# Shaping a minibinder for a YHS domain-containing protein

The target is a YHS domain-containing protein from a Gemmatimonadota bacterium.

Target sequence: MAGAQRSTSSVSAATQVRHFAINVDDAGVALHGHDPVSYFTDSKPQLGNAAFTATHEGATYRFASASHRDVFVAAPARYLPQYGGYCAMGVTGGAKYDIDPSAWRIEDGKLFLNKNPSVQKSWLKDIPGNITKADSKWPKILGDTPKGR

Starting binder sequence: QEHYESYGISADKFIKLAIKYLRELPATSEELARWKREALADYERLRREAGGDSPEKLREAIEIRDKYQPREAPLQAKGEAAARARREARRQQ

Predicted starting complex, target first:
């Protein structure tokens, strides 16, 4: 069995080096520290608190409350941003860009983020088309290095 | 193990929230409906087990989540793509 060649620290380092599937800062925090649940419950971006966190698939999420953390932990798929938390419009072109937490949209129960309000305006012009294209591209770029921030 | 306990959520609360999410999730395809029924059955079985609210029960509940959750997005995307294709075909009539 080849299992003995794996170690937790090697796997963590290799994951950070080999692909960037989730958009996190240097401390491993997603969404610029914003609460992913608040978009759904309060219809606004809201900063999380370092006292309320959860790790999911190697990324740290911060929450505005223990209640928000609890609902996320039980059902992360409901609240995770699409495309690893990269710019939804960028993914249609096969690129990973950072996002502005204020450039958000919930469509069909899913959270989409964009680089800034101007990029979001373009994305809104054809939401179904952009989602279809991004869904096709995303699996192919999972390991790609992000573009400039 | 310490990650589960450090969340501060009880097994019973975790299971309740997971069941609530699944019951409220729309079943937009037969595949998604079947997947949903299977996940609910696993949580309901765990909820009925003796032994009360424990770290072990929480670990089992998280294992159920991890077993099912990765399939949710692909199943939703497949059903949504089919729905978009049907809408597009109707618009061309």
């Amino acid at each position: 069995m080849a299992g003995a060649q794996r170690s937790t620290s090697s796997v963590s380092a290799a994951t950070q080096v080999r692909h960037f599937a989730i958009n996190v800062d240097d401390a491993g925090v997603a969404l610029h520290g914003h609460d992913p649940v608040s978009y759904f419950t309060d219809s606004k971006p809201q900063l999380g608190n370092a006292a309320f966190t959860a790790t999911h698939e190697g990324a740290t999420y911060r929450f505005a409350s223990a209640s928000h953390r609890d609902v996320f932990v039980a059902a992360p798929a409901r609240y995770l941003p699409q495309y690893g938390g990269y710019c939804a419009m960028g993914v249609t072109g096969g690129a990973k860009y950072d996002i502005d937490p204020s450039a958000w949209r919930i469509e069909d129960g899913k959270l989409f983020l964009n680089k800034n309000p101007s990029v979001q305006k373009s994305w809104l012009k054809d939401i179904p088309g952009n989602i279809t294209k991004a869904d096709s591209k995303w699996p192919k770029i999972l390991g790609d290095t992000p573009k400039g921030r | 193990q310490e990650h589960y306990e450090s969340y501060g959520i009880s097994a019973d609360k975790f299971i309740k929230l997971a069941i609530k999410y699944l019951r409220e999730l729309p079943a937009t395809s037969e595949e998604l409906a079947r997947w949903k029924r299977e996940a609910l059955a696993d949580y309901e079985r765990l909820r009925r087990e003796a032994g009360g609210d424990s770290p072990e029960k929480l670990r089992e509940a998280i294992e159920i989540r991890d077993k099912y959750q990765p399939r949710e997005a692909p199943l939703q995307a497949k059903g949504e793509a089919a729905a978009r294709a049907r809408r597009e075909a109707r618009r061309q009539q």

Every structure and binding effect described here is a computed prediction, not a measurement.

## The binder's opening loop and helix 3

Q: Would I9->H make the binder better?

A: Probably not; it looks far worse in the prediction. I9, in the binder's opening loop, rests against target D70, and with histidine there the binder cannot be placed reliably on the target. A flat, polar ring may be a poor substitute for a branched hydrocarbon. The starting sequence remains the working design.

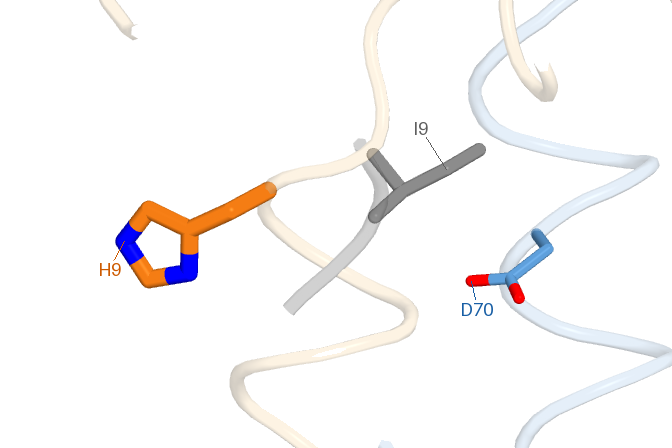
I9->H beside target D70, overlaid on the earlier pose, with the old side chain gray, the new one orange and target residues blue. Throughout, dashed lines are the polar contacts of just the one model drawn; the text follows the consensus of the predictions, so the two can differ.

Q: Does K78->R strengthen binding to the target?

A: Yes, it is predicted to strengthen binding. Binder position 78 lies in helix 3, where neither lysine nor arginine keeps a lasting contact with the target. Both are positively charged, and the contacts do not explain the gain. K78->R joins the working design.

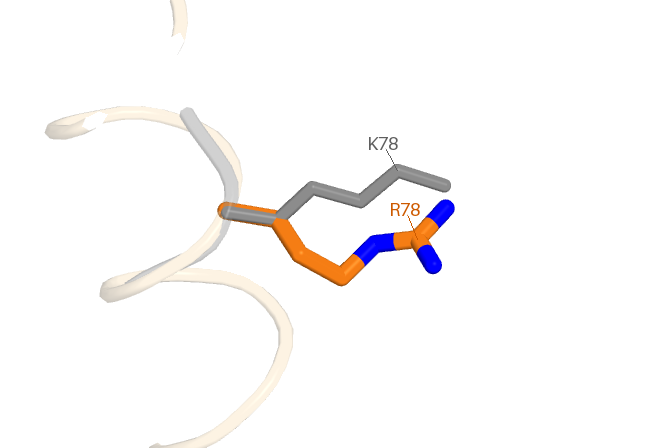
K78->R, with the old binder overlaid on the new pose and no target residue near enough to draw.

Q: How does I9->L rate as a change to the binder?

A: Harmful, most likely. Leucine keeps this loop position against target D70 and also reaches target V73, but the extra contact brings no benefit. Leucine matches isoleucine in size and branches farther from the backbone, which suggests that shape matters here as well as hydrophobicity. I9 stays.

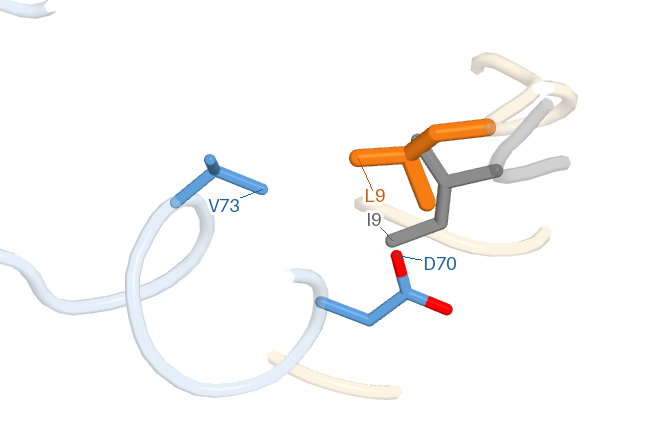
I9->L with target D70 and V73.

Q: Is the R65->H mutant predicted to improve on the working design?

A: No, it is a large step backward. From helix 3, binder R65 hydrogen-bonds to the backbone of target V73 and lies against target P76. The mutant has no dependable binding arrangement. Histidine is much shorter than arginine and probably cannot span the distance to that backbone. R65 is kept.

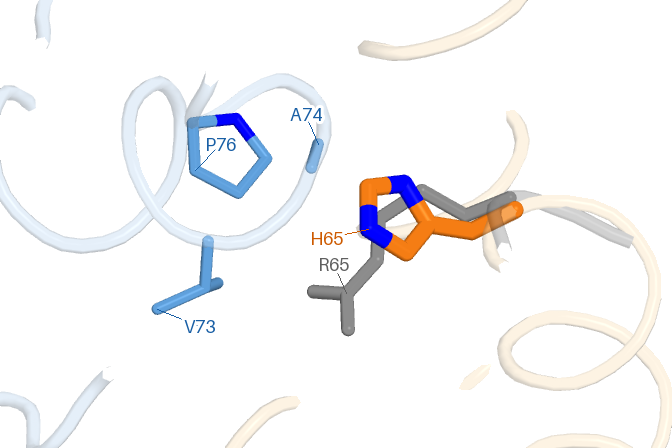
R65->H overlaid on the earlier pose, with target V73, A74 and P76.

Q: Is binding gained, lost or preserved with R65->Y?

A: Predicted binding declines sharply. With tyrosine in place of the arginine that meets target V73 and P76, it is unclear where the binder sits. An aromatic ring can stack on proline, but it probably cannot copy the way a long, flexible arginine offers a hydrogen bond to the backbone. The change is dropped.

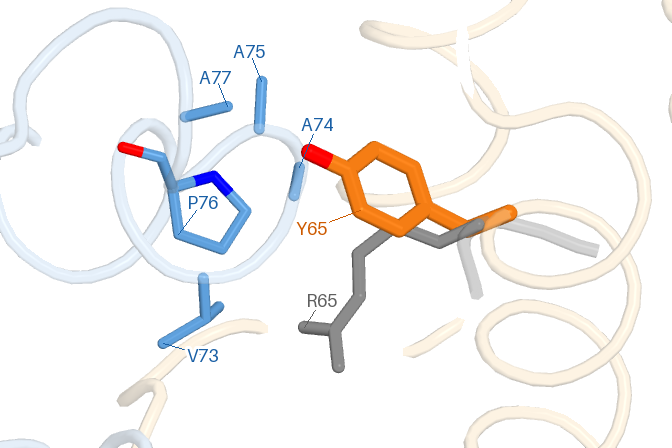
R65->Y overlaid on the earlier pose, with target V73, A74, A75, P76 and A77.

## The binder's N-terminal stretch and helix 1

Q: Would Q1->G make the binder better?

A: Probably not; it is predicted to be worse. The binder's first residue has no persistent contact with the target as either glutamine or glycine. Glycine may loosen the start of the chain, but the contacts leave the loss unexplained. Q1 stays.

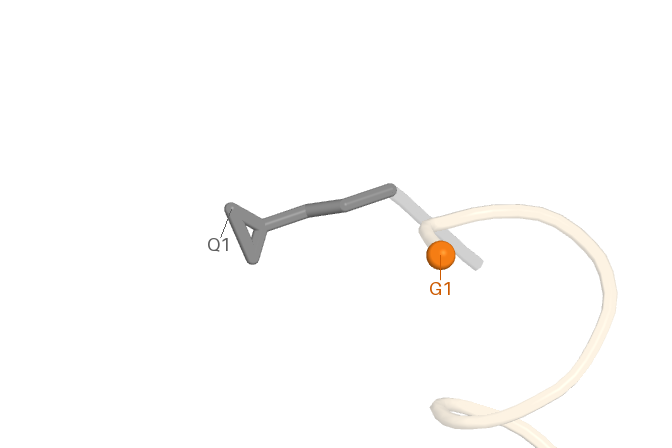
Q1->G, with the old binder overlaid on the new pose and no target residue in drawing range.

Q: Does I19->E strengthen binding to the target?

A: No, predicted binding stays about the same. Binder position 19 is in helix 1 and does not engage the target before or after the change. That may be why trading a hydrophobic side chain for a charged one matters so little. The working design keeps I19.

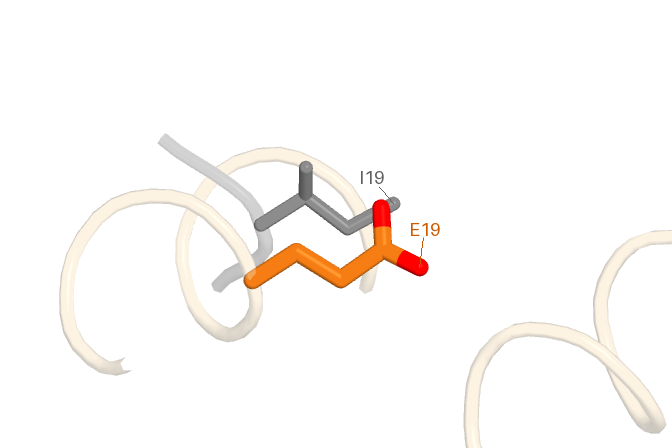
I19->E, with no target residue close enough to show.

Q: How does L17->F rate as a change to the binder?

A: Very harmful, most likely. Binder L17, also in helix 1, nestles against target D70 and V71, and the mutant yields no trustworthy model of the complex. Phenylalanine is still hydrophobic, so the likely problem is a ring too bulky and rigid for the space between the helices. L17 remains.

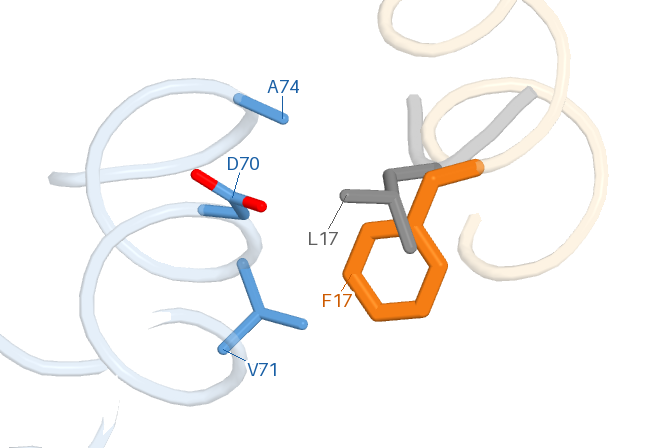
L17->F overlaid on the earlier pose, with target D70, V71 and A74.

Q: Is the I9->E mutant predicted to improve on the working design?

A: No, it is a major step backward. Binder I9 leans on target D70, whereas the glutamate version finds no convincing fit. Repulsion between the acids could contribute, but histidine and leucine also do worse here, so losing isoleucine's shape is the more general inference. I9 is retained.

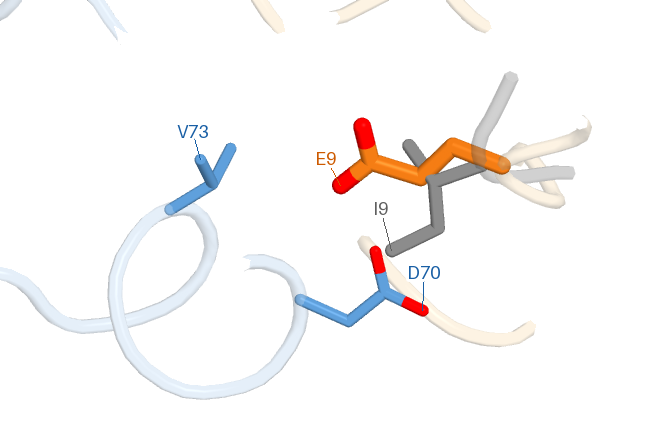
I9->E with target D70 and V73.

Q: Is binding gained, lost or preserved with Y21->E?

A: Predicted binding falls steeply. Binder Y21 extends from helix 1 to lie against target A75 and R78, and without it the binder's placement is uncertain. Glutamate could in principle pair with that arginine, but the ring's broad packing surface appears to matter more than an opposite charge. Y21 stays.

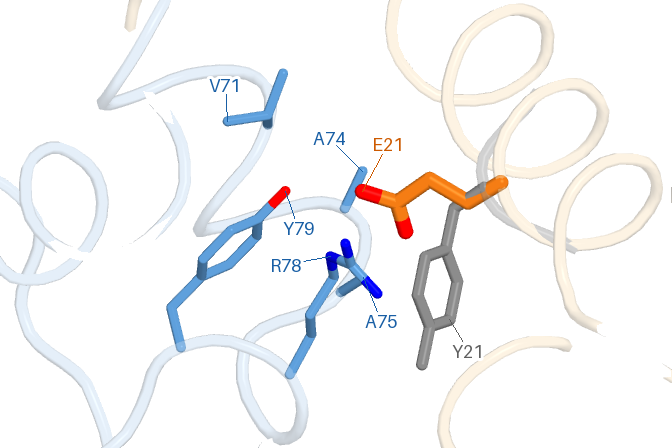
Y21->E overlaid on the earlier pose, with target V71, A74, A75, R78 and Y79.

## Around target R69 and P76

Q: Would G8->D make the binder better?

A: Probably, yes. G8, in the binder's opening loop, has no regular partner on the target, while D8 hydrogen-bonds through its backbone to target R69. Aspartate is less flexible than glycine and may steady the loop. Its charge may also suit the nearby arginine, although no salt bridge appears. G8->D is carried forward with K78->R.

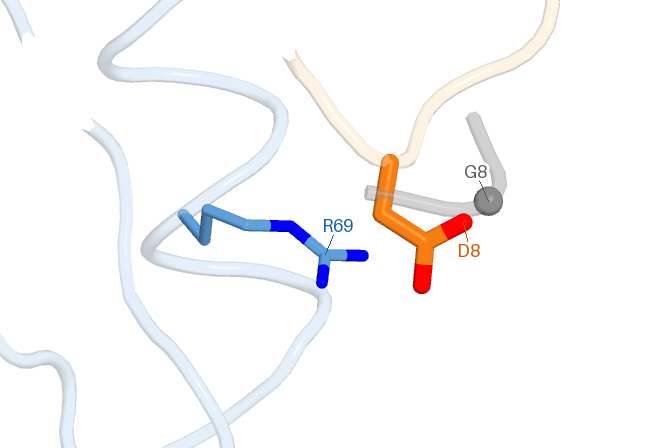
G8->D with target R69.

Q: Does Q69->Y strengthen binding to the target?

A: Yes, modelled binding gets stronger. In helix 3, binder Q69 touches target P76 and A77. Tyrosine keeps those contacts, extends its packing to target H56, E57 and L80, and hydrogen-bonds to H56 and E57. A large ring with a polar tip seems well suited to this partly nonpolar, partly polar patch.

Elsewhere, binder L17 now meets target A74, binder E72 meets target A77, and binder R84 hydrogen-bonds to target T132, suggesting a closer overall fit. Q69->Y enters the working design.

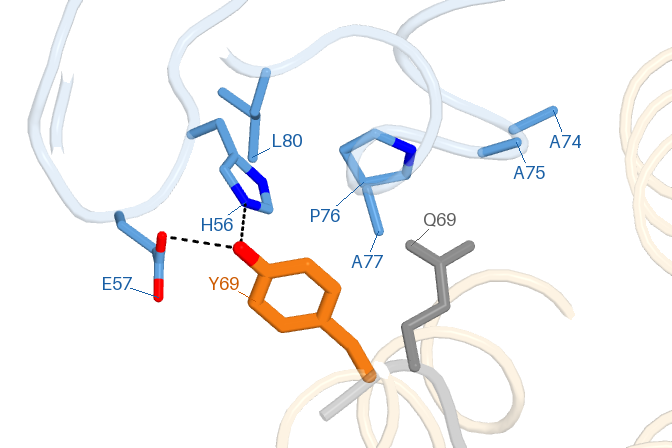
Q69->Y with nearby target residues, including H56, E57, P76, A77 and L80.

## Along the binder's helices

Q: How does P55->A rate as a change to the binder?

A: Neutral, most likely. Neither proline nor alanine at this position in the binder's helix 3 stays in touch with the target. The hydrogen bond from binder R84 to target T132 disappears without evident cost, so it may contribute little. P55 is kept.

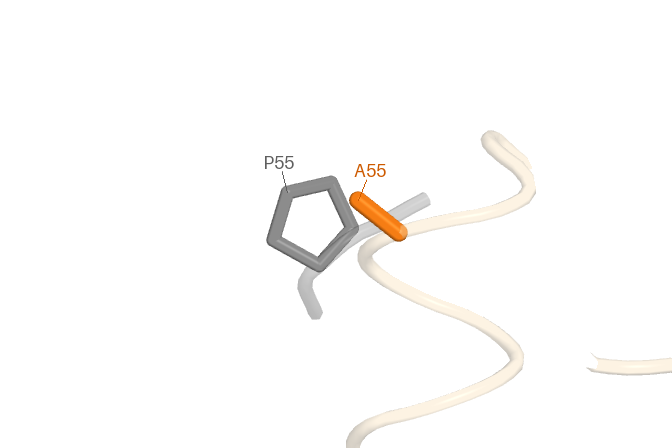
P55->A, with no target residue near enough to draw.

Q: Is the E60->R mutant predicted to improve on the working design?

A: No, the two are roughly equal. This charge reversal in helix 3 involves no stable target contact on either side of the change. The binder shifts on the target and again loses the bond from its R84 to target T132, further suggesting that this bond is dispensable. E60 remains.

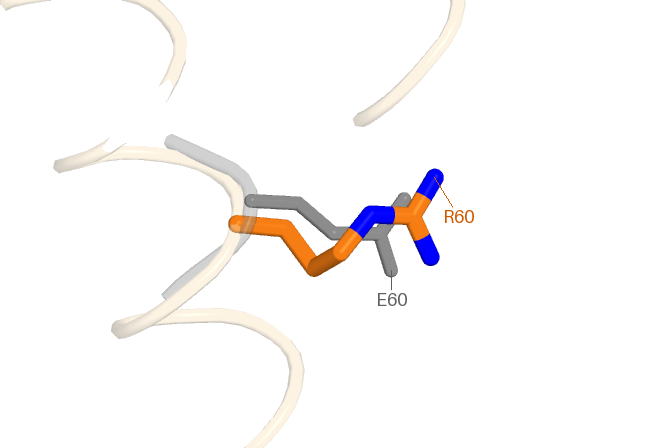
E60->R, with no target residue in drawing range.

Q: Is binding gained, lost or preserved with K13->M?

A: Binding is predicted to decline greatly. Binder K13, in helix 1, lies against target D70 and forms a salt bridge with it. Methionine is similarly long but uncharged, and it keeps neither interaction. Binder Y69 also loses its hydrogen bonds to target H56 and E57, so the charge pair may help seat the wider interface. K13 stays.

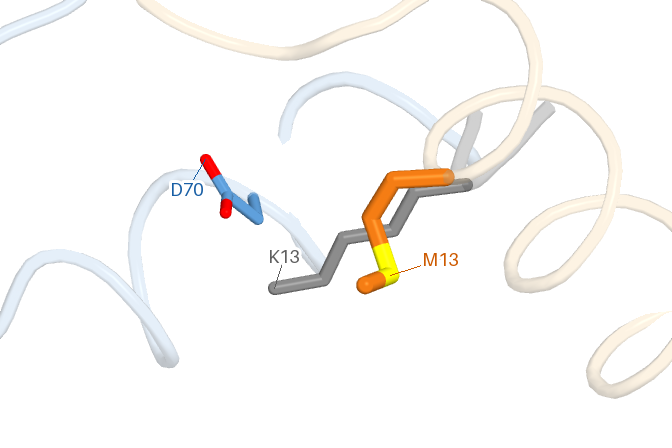
K13->M with target D70.

## Along the binder's opening loop

Q: Would H3->M make the binder better?

A: Probably not; predicted binding looks unchanged. Neither side chain at this loop position holds on to the target. Far along the chain, binder R84 picks up packing against target P128 and I131, with no apparent benefit. The working design keeps H3.

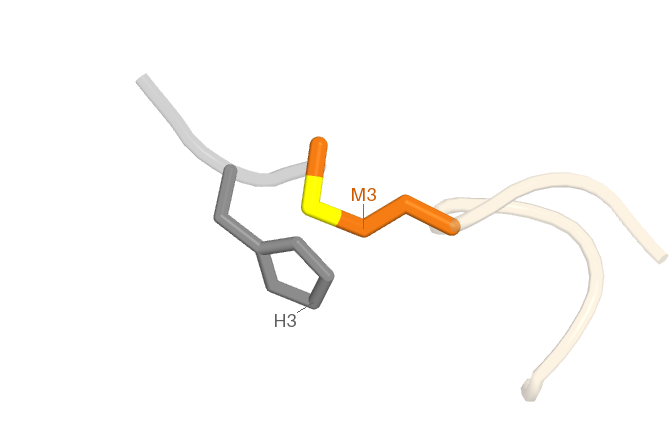
H3->M, with the old binder overlaid on the new pose and no target residue close enough to show.

Q: Does E5->H strengthen binding to the target?

A: No, computed binding is about the same. Binder E5 rests against target T55, and histidine gives up that contact. This part of the loop therefore seems to contribute little to the interface. The change is not adopted.

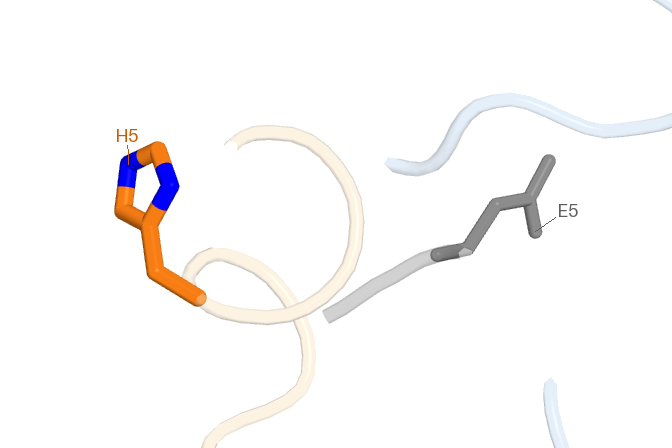
E5->H, with the old binder overlaid on the new pose and no target residue near enough to draw.

Q: How does I9->R rate as a change to the binder?

A: Very harmful, most likely. Arginine might seem a natural partner for target D70, which binder I9 touches, yet no reliable bound structure emerges. With histidine, leucine, glutamate and arginine all doing worse, the site appears to need isoleucine's compact, nonpolar shape more than a charge of either sign. I9 stays.

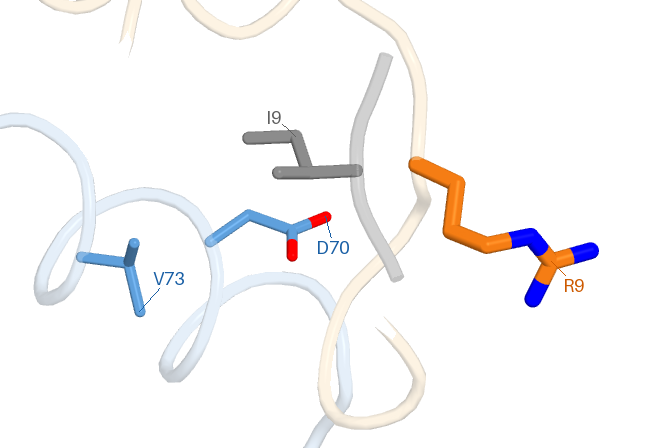
I9->R with target D70 and V73.

## The whole interface

The best design carries G8->D + Q69->Y + K78->R. It is predicted to bind far better than the starting design, and its interface is modelled with confidence.

Final binder sequence: QEHYESYDISADKFIKLAIKYLRELPATSEELARWKREALADYERLRREAGGDSPEKLREAIEIRDKYYPREAPLQARGEAAARARREARRQQ

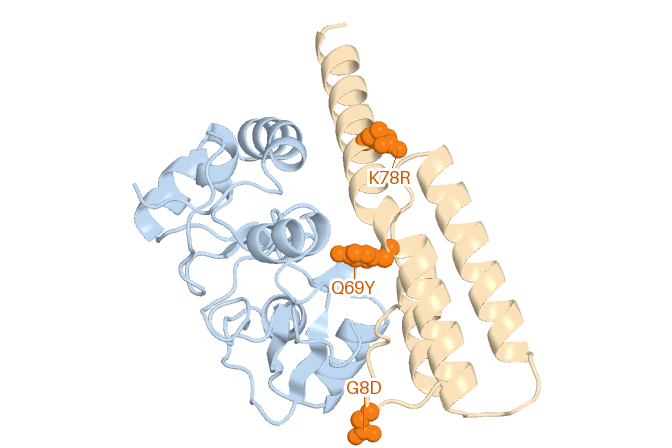
The final complex, with the target pale blue, the binder pale orange and the side chains that differ from the start as orange spheres.

The predictions favor a binder that covers the target's largely helical stretch from R69 to R78. Around target D70, they favor isoleucine at binder position 9, a positively charged lysine at 13 and leucine at 17. Farther along, they favor an aromatic ring at binder position 21 against target A75 and R78, and a long arginine at 65 that reaches the backbone of target V73. Binder Y7 and F14 add packing and binder E24 pairs with target R78, although no mutant tests them.

The predicted gains come from tyrosine at binder position 69, which links the target's P76 region to its H56 and E57, from aspartate at 8 beside target R69, and from arginine at 78, for no visible reason. Changes to avoid are polar or charged residues at binder position 9, or even leucine there, along with a bulky ring at 17, an acid at 21, rings at 65 and loss of the charge at 13. On this surface, the predictions favor keeping a well-fitted side chain over swapping it for one that merely complements a nearby charge.